# Side-chain swaps in a nanobody against a Devosia plasmid stabilization protein

The surface covered by this nanobody (VHH) was a mostly helical face of a plasmid stabilization protein from Devosia, possibly a single domain of the full protein. It mixed charged arginines and aspartates with alanines, leucines and a tryptophan. All structures and binding effects described here were computed, and none was measured.

Target sequence: MPLKIKRLPLARADRLDIWLHIAADNISAADRLTDRLDEIVHRLSEFPEAGPSRPELGAGIRLYPVDNFLIFYRVAGDAIEIVRILHAARDITPDLLSD

Starting nanobody sequence: QVQLVESGGGLVQAGDSLRLSCAASGRTSSVYAMGWFRQALGKEREFVAVINWTGGSTYYTDSVKGRFTISRDNAKNTVYLQMNSLKPEDTAVYYCARIDSGRYGRPTDEDEYVYWGQGTQVTVSS

In silico complex, binder last:
Amino acid sequence: MPLKIKRLPLARADRLDIWLHIAADNISAADRLTDRLDEIVHRLSEFPEAGPSRPELGAGIRLYPVDNFLIFYRVAGDAIEIVRILHAARDITPDLLSD
Amino acid sequence: QVQLVESGGGLVQAGDSLRLSCAASGRTSSVYAMGWFRQALGKEREFVAVINWTGGSTYYTDSVKGRFTISRDNAKNTVYLQMNSLKPEDTAVYYCARIDSGRYGRPTDEDEYVYWGQGTQVTVSS
């Protein structure tokens, strides 16, 4: 049974940032990427251990790549929490995953 | 609940500038998006601009790119639309609107916006 999906506020902002950035050039491409991100989040709710663990970034943190982006998430009780969705080329530090 | 109040509209000449403000009340201090729409007489309401409060990312309809700038002041819970080089075709009632948390549709889609202001009239004479 899939875990409940909880998108934290910064992850919601990240998803919107991604759409807005890509849509400036191509709305269909923006839609395709955000649909794929949503699909992967759903798969992670079914298979929460699919992404490798990254404890140096925070307790319980895992990541999963989607195209040029990384979904950062953790399991919290009966939910999968989507913490951030960041570009893979970005320098990722624990500060970025706070809240 | 959240209330949105626009101000700054008026009558100006082509080429002039105006700055619209949208003051928000109530508490949704986490992540949300704010947008501007406009409706000219006899036409459907259309998207103008949107801003993501956290990242500051913006997106504009093509007809206003380079002339209009959406911005926000988090301390004042206020969103602005700076309108430069105004044209008669910019004449419309301008509405401020907000996307609520839990919405995942296109931010250009007015159906994604839960809270709306009453509108402020902008009239640009030739």
């Amino acid at each position: 049974m899939p875990l409940k999906i909880k998108r934290l506020p910064l992850a919601r902002a990240d998803r919107l940032d991604i759409w807005l950035h890509i849509a400036a050039d191509n709305i269909s491409a923006a839609d395709r990427l955000t649909d794929r991100l949503d699909e992967i989040v759903h798969r992670l709710s079914e298979f929460p251990e699919a992404g490798p663990s990254r404890p140096e970034l925070g307790a319980g943190i895992r990541l999963y790549p989607v195209d040029n982006f990384l979904i950062f998430y953790r399991v919290a009780g009966d939910a999968i929490e989507i913490v951030r969705i960041l570009h893979a080329a970005r320098d990722i530090t624990p500060d970025l995953l706070s809240d | 609940q959240v209330q949105l109040v626009e101000s700054g509209g008026g009558l100006v000449q082509a080429g002039d500038s105006l700055r619209l403000s949208c003051a928000a009340s109530g508490r949704t201090s986490s992540v949300y998006a704010m947008g501007w729409f406009r409706q000219a007489l006899g036409k459907e309401r259309e998207f103008v601009a949107v801003i993501n409060w956290t990242g500051g990312s913006t997106y504009y309809t093509d007809s206003v790119k380079g002339r209009f700038t959406i911005s926000r002041d988090n301390a004042k819970n206020t969103v602005y639309l700076q309108m430069n080089s105004l044209k008669p075709e910019d004449t419309a009632v301008y509405y401020c609107a907000r996307i609520d948390s839990g919405r995942y549709g296109r931010p250009t889609d007015e159906d994604e916006y839960v809270y709306w202001g009453q509108g402020t009239q902008v009239t640009v004479s030739s």

Residues were numbered sequentially along each chain, without an antibody numbering scheme. In the starting model, the binder's CDR2 lay along the target from A13 to A24, with N52 and S57 hydrogen-bonded to target D17 and Y59 resting against target L20, A23 and A24. In CDR3, Y104 met target R7 and R15, R106 met W19 and D31, and P107 touched L16 and W19. Each step was made on the current lead, initially the starting design, and compared with it.

## Step 1: S30→N and R106→T

Binder S30, in CDR1, had no lasting contact with the target, whereas R106 lay against target W19 and formed a salt bridge with D31. With both swaps, predicted affinity was lower, and the pair was dropped.

N30 also stayed clear of the target. T106 still touched W19 but offered D31 only a hydrogen bond. Losing the charge pair was the likelier cause, although the swaps were not tested separately.

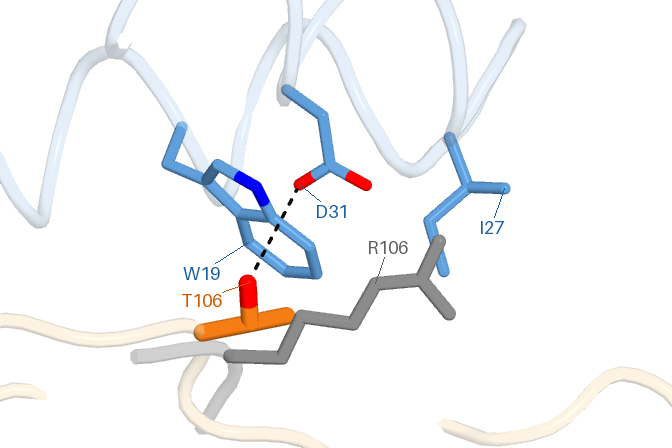
R106→T is shown near target W19, I27 and D31, with the old side chain gray, the new one orange and target residues blue. Here and below, any dashes link polar atoms that lie close in one sampled model; the discussion ignores those that don't recur across predictions.

## Step 2: T54→V

Threonine 54 of CDR2 rested against target A13. Replacing it with valine left predicted affinity essentially unchanged, so the starting design remained the current lead.

Valine, nearly the same shape as threonine, made the same contact. The hydroxyl group apparently contributed little here.

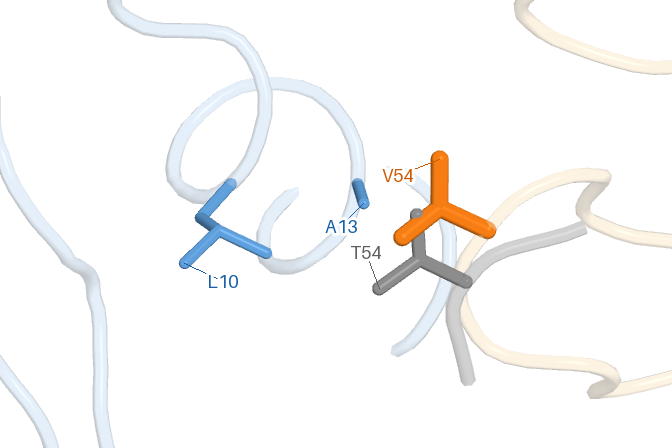
T54→V is shown with target L10 and A13.

## Step 3: T54→I

The same threonine, touching target A13, was next changed to isoleucine. Predicted affinity was higher, and this design became the current lead.

I54 kept the A13 contact and also reached target P9, while binder S101 and Y104 came into contact with target R12. Since valine had made no difference, isoleucine's extra carbon probably mattered by extending nonpolar contact to the proline ring.

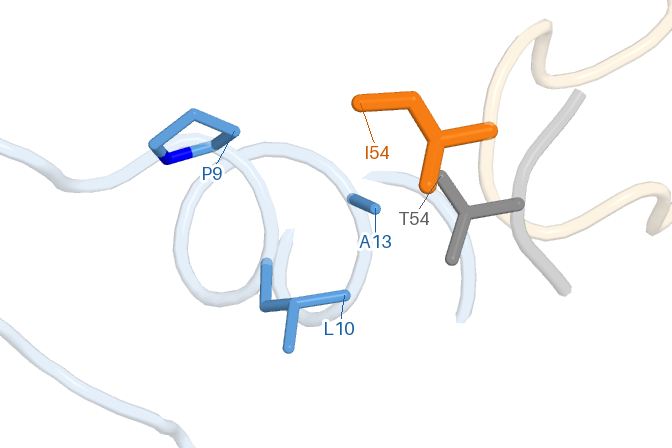
T54→I is shown with target P9, L10 and A13.

## Step 4: Y32→N and Y104→R

Y32 of CDR1 lay against target R12 and L16. Y104 of CDR3 touched target R7, R12 and R15 and made a backbone hydrogen bond with R15. By the model, the double variant was more likely to bind, and both swaps were carried forward.

N32 hydrogen-bonded to R12. R104 preserved the backbone bond and the contacts with R7 and R15, and added a salt bridge to target D38. The new polar interactions may have outweighed the cost of placing a positive charge beside those target arginines, but neither swap could be credited alone.

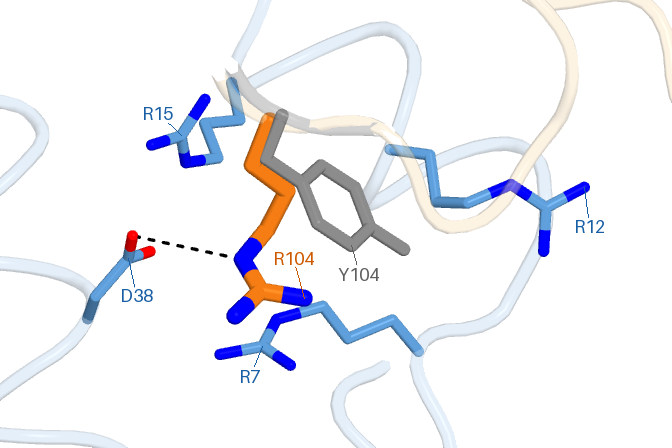
Y104→R is shown with target R7, R12, R15 and D38.

## Step 5: A33→D and R106→Y

Binder A33 only grazed target L16, while R106 now lay against target W19, I27 and D31, with its salt bridge to D31 intact. This variant was far less likely to bind, by the model, and was discarded.

No reliable binding arrangement emerged, so there were no new contacts to interpret. An aspartate beside a nonpolar leucine and the loss of D31's positive partner were both plausible causes.

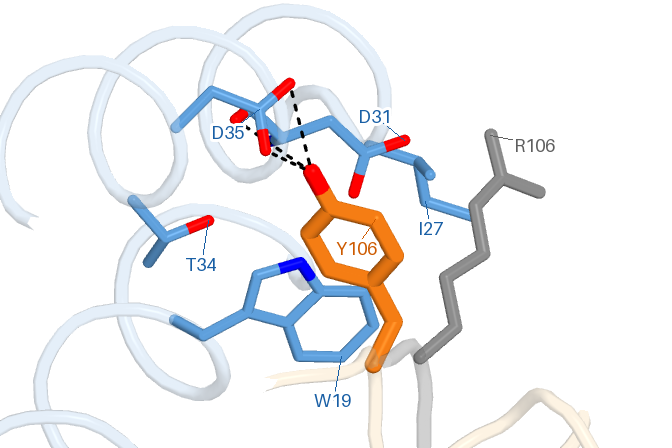
R106→Y is shown with target W19, I27, D31, T34 and D35.

## Step 6: N52→R and I54→F

In CDR2, N52 hydrogen-bonded to the backbone of target A13 and touched A13 and L16, while I54 covered target P9 and A13. Predicted affinity was much lower after these swaps, and the current lead stood.

The model could not place the nanobody with confidence. Two larger side chains so close to the helix may have crowded it, though their separate effects were unknown.

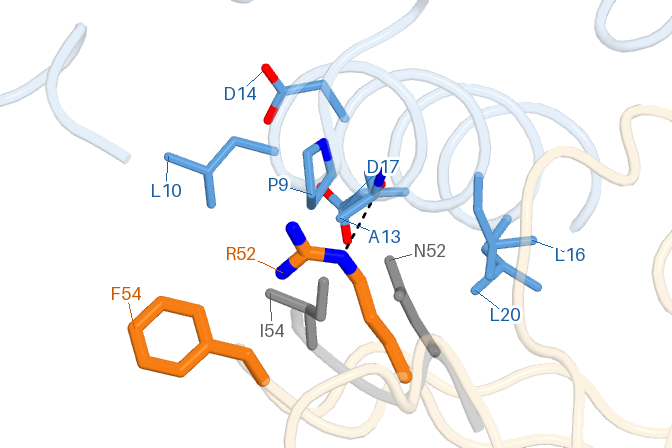
N52→R and I54→F are shown with target P9, L10, A13, L16, D17 and L20.

## Step 7: S101→A

S101 of CDR3 sat against target R12. With alanine in its place, the design was about as likely to bind, by the model, and serine was retained.

A101 maintained the contact, and binder N32 also settled against R12. The serine hydroxyl therefore seemed dispensable.

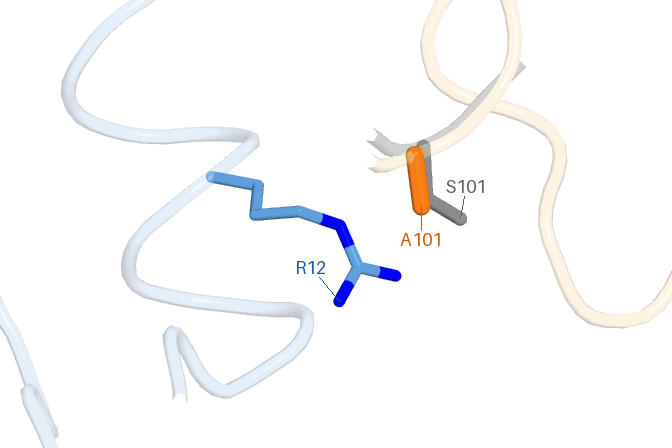
S101→A is shown with target R12.

## Step 8: I54→V

Binder I54, spanning target P9 and A13, was shortened to valine. The swap gave a lower predicted affinity and was not kept.

V54 reached only A13, and the hydrogen bond from binder N32 to target R12 disappeared. Together with the earlier threonine and valine results, this suggested that position 54 benefited from enough length to reach P9.

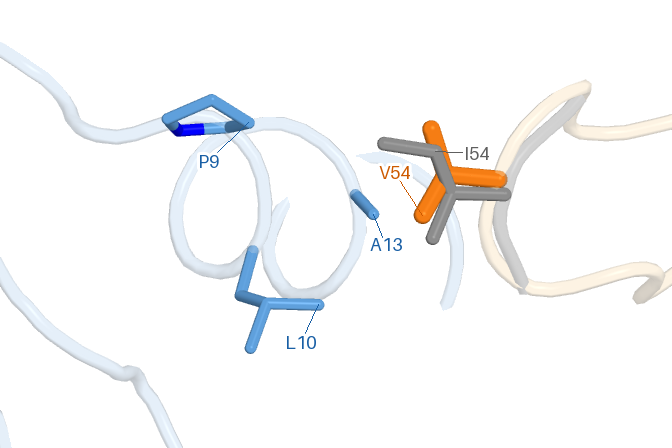
I54→V is shown with target P9, L10 and A13.

## Step 9: N52→L

Leucine replaced binder N52, which bonded to the backbone of target A13 and touched A13 and L16. By the model, the result was less likely to bind than the current lead, which kept its asparagine.

L52 contacted target L16, D17 and L20, and binder N32 and T108 gained contacts with target L16 and W19, respectively. A leucine side chain cannot form hydrogen bonds, however, and the added contacts apparently did not make up for losing asparagine's compact, polar fit against the helix.

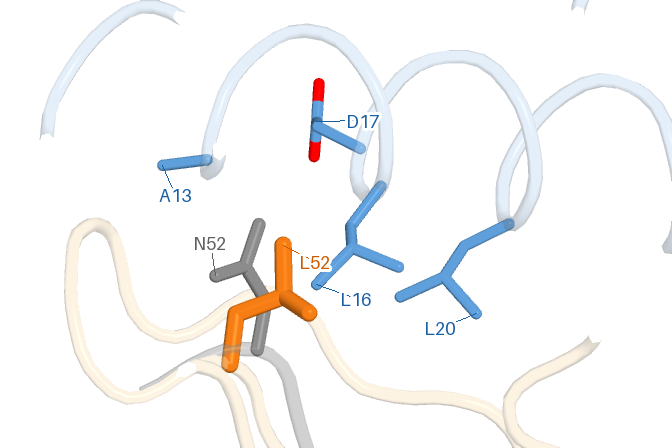
N52→L is shown with target A13, L16, D17 and L20.

## Step 10: R104→T

Binder R104 lay along target R7 and R15, made a backbone hydrogen bond with R15 and paired with D38. Threonine at this position lowered predicted affinity, so arginine stayed.

T104 kept the backbone bond and the R15 contact but reached neither R7 nor D38. Relief from like-charge repulsion seemed to be worth less than the long side chain and its salt bridge.

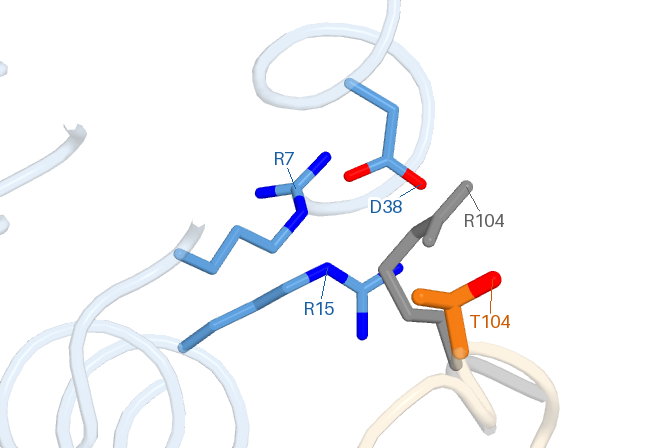
R104→T is shown with target R7, R15 and D38.

## Step 11: N52→F

Binder N52, with its A13 backbone bond and its contacts with target A13 and L16, was exchanged for phenylalanine. Predicted affinity fell sharply, and the swap was rejected.

The complex had no dependable modelled geometry. Because this was a single swap, the loss could be assigned to position 52, where a rigid ring was probably too bulky and could not supply the hydrogen bond.

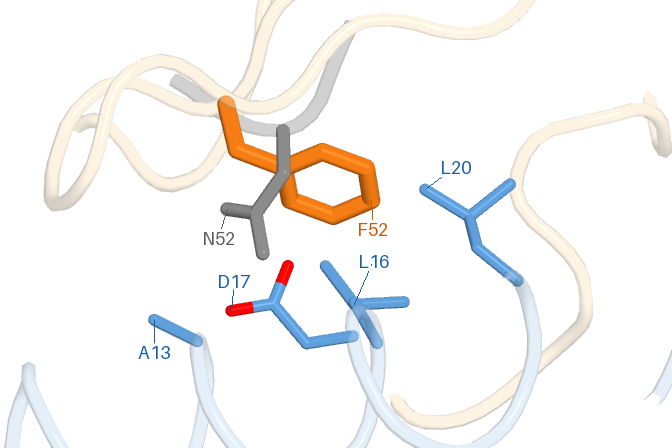
N52→F is shown with target A13, L16, D17 and L20.

## Step 12: R104→K

Lysine preserved the positive charge of binder R104, which touched target R7 and R15 and formed a salt bridge with D38. The model rated this variant less likely to bind, and the current lead was unchanged.

K104 touched R15 and remained near the like charge of R7, but lost both the D38 salt bridge and the backbone hydrogen bond. Binder N32 also lost its bond to target R12, and binder R106 fitted less closely against target D31. Charge alone was evidently insufficient, and arginine's longer reach and flat guanidinium group probably suited this site better.

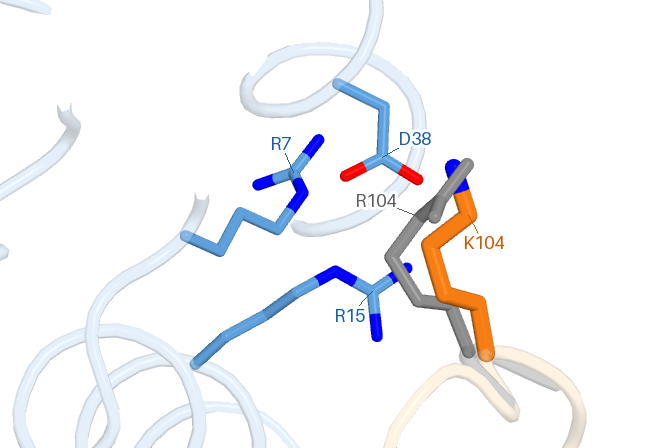
R104→K is shown with target R7, R15 and D38.

## Step 13: G55→L

G55 of CDR2 made only glancing contact with target A13. With leucine there, predicted affinity was higher, and the variant took over as the current lead.

L55 lay against target A13 and D17. It probably covered helix surface that glycine, lacking a side chain, had left exposed, extending the nonpolar patch begun by binder I54.

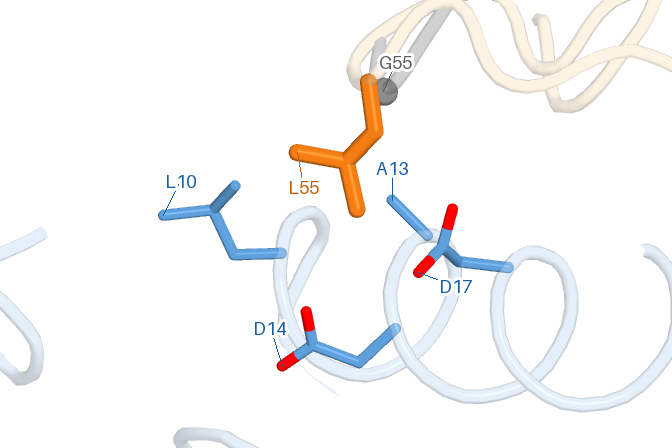
G55→L is shown with target L10, A13, D14 and D17.

## Step 14: N52→Y and S101→D

Binder N52 bonded to the backbone of target A13 and touched L16, while binder S101 rested on target R12. Together, the swaps made the design much less likely to bind, by the model, and neither was adopted.

The predicted placement was too uncertain to yield contacts. Aspartate might in principle pair with R12, but its effect could not be separated from that of tyrosine. The earlier phenylalanine result made the ring at position 52 the stronger suspect.

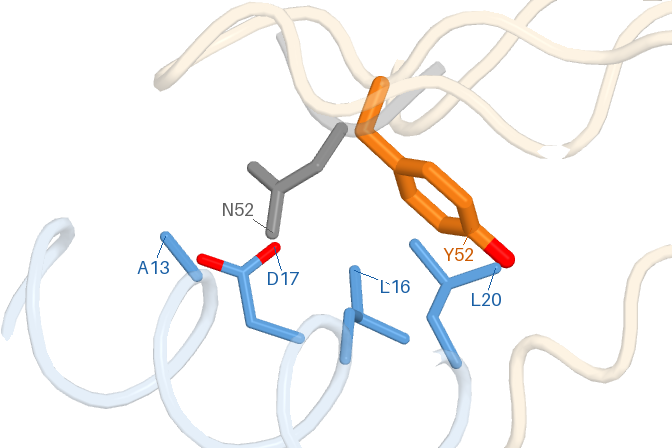
N52→Y is shown with target A13, L16, D17 and L20.

## Step 15: N52→H

Histidine was substituted for binder N52, which touched target L16 and bonded to the A13 backbone. The outcome was a much lower predicted affinity, and asparagine remained.

H52 kept the hydrogen bond and touched target A13, L16, D17 and L20. Binder N32, S57 and Y59 gained contacts with target L16, L20 and W19, respectively. However, binder I54 lost both P9 and A13, and N32 lost its bond to R12. The ring seemed to displace its neighbors, suggesting that size mattered here as well as hydrogen bonding.

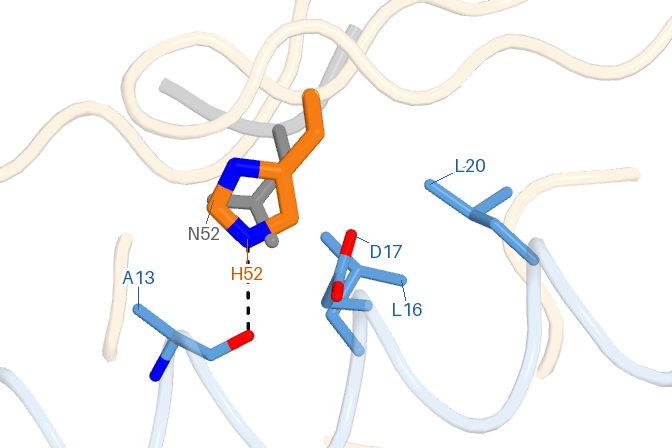
N52→H is shown with target A13, L16, D17 and L20.

## Step 16: T108→L

T108 of CDR3 just brushed target W19. Changing it to leucine left the design less likely to bind, by the model, and the swap was set aside.

L108 contacted target W19 and I27, but binder R104 no longer lay against target R7 and R15, and the bond between binder N32 and target R12 was lost. The local gain may have shifted CDR3 at the expense of more useful contacts.

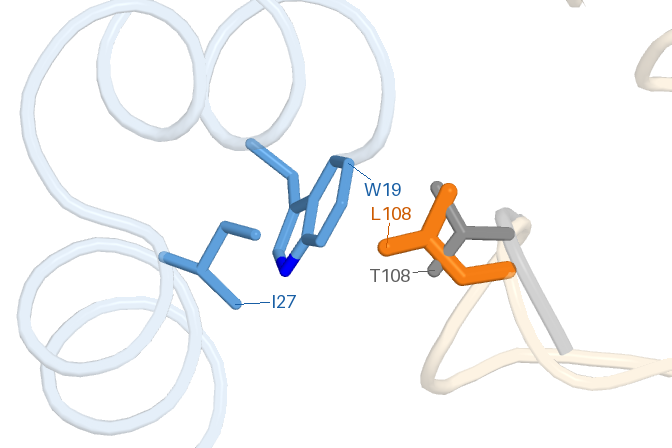
T108→L is shown with target W19 and I27.

## The resulting design

The best design overall came from step 13 and carried Y32→N, T54→I, G55→L and Y104→R. Its predicted affinity was much higher than that of the starting nanobody, and its interface was modelled with confidence.

Final nanobody sequence: QVQLVESGGGLVQAGDSLRLSCAASGRTSSVNAMGWFRQALGKEREFVAVINWILGSTYYTDSVKGRFTISRDNAKNTVYLQMNSLKPEDTAVYYCARIDSGRRGRPTDEDEYVYWGQGTQVTVSS

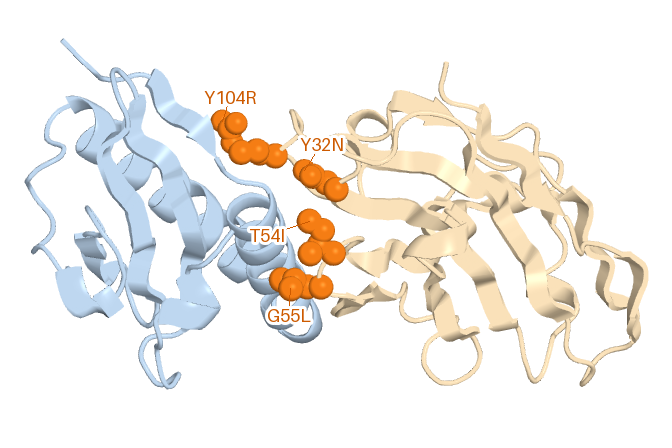
The whole final complex is shown with the target pale blue, the binder pale orange and the side chains that differ from the start as orange spheres.

## What this target wants from a binder

In CDR2, the predictions favored a small, polar asparagine at position 52, bonded to the backbone of target A13. Beside it, they favored aliphatic side chains: I54 to reach target P9, and L55 to cover A13 and D17. Binder S57, bonded to target D17, and Y59, against L20, A23 and A24, completed this edge but were never varied.

In CDR3, the predictions favored arginine at 104, paired with target D38. They also supported keeping R106 across target W19 and D31, although it was changed only in double swaps. The untested P107 covered target L16 and W19. Near target R12, serine and alanine served about equally at binder position 101, while N32 of CDR1 supplied a hydrogen bond whose separate value was not established.

The predictions argued against leucine and especially rings at 52, shorter side chains at 54, threonine or lysine at 104, and leucine at 108. Added contact was favored where it filled open surface while leaving the existing hydrogen bonds and salt bridges in place.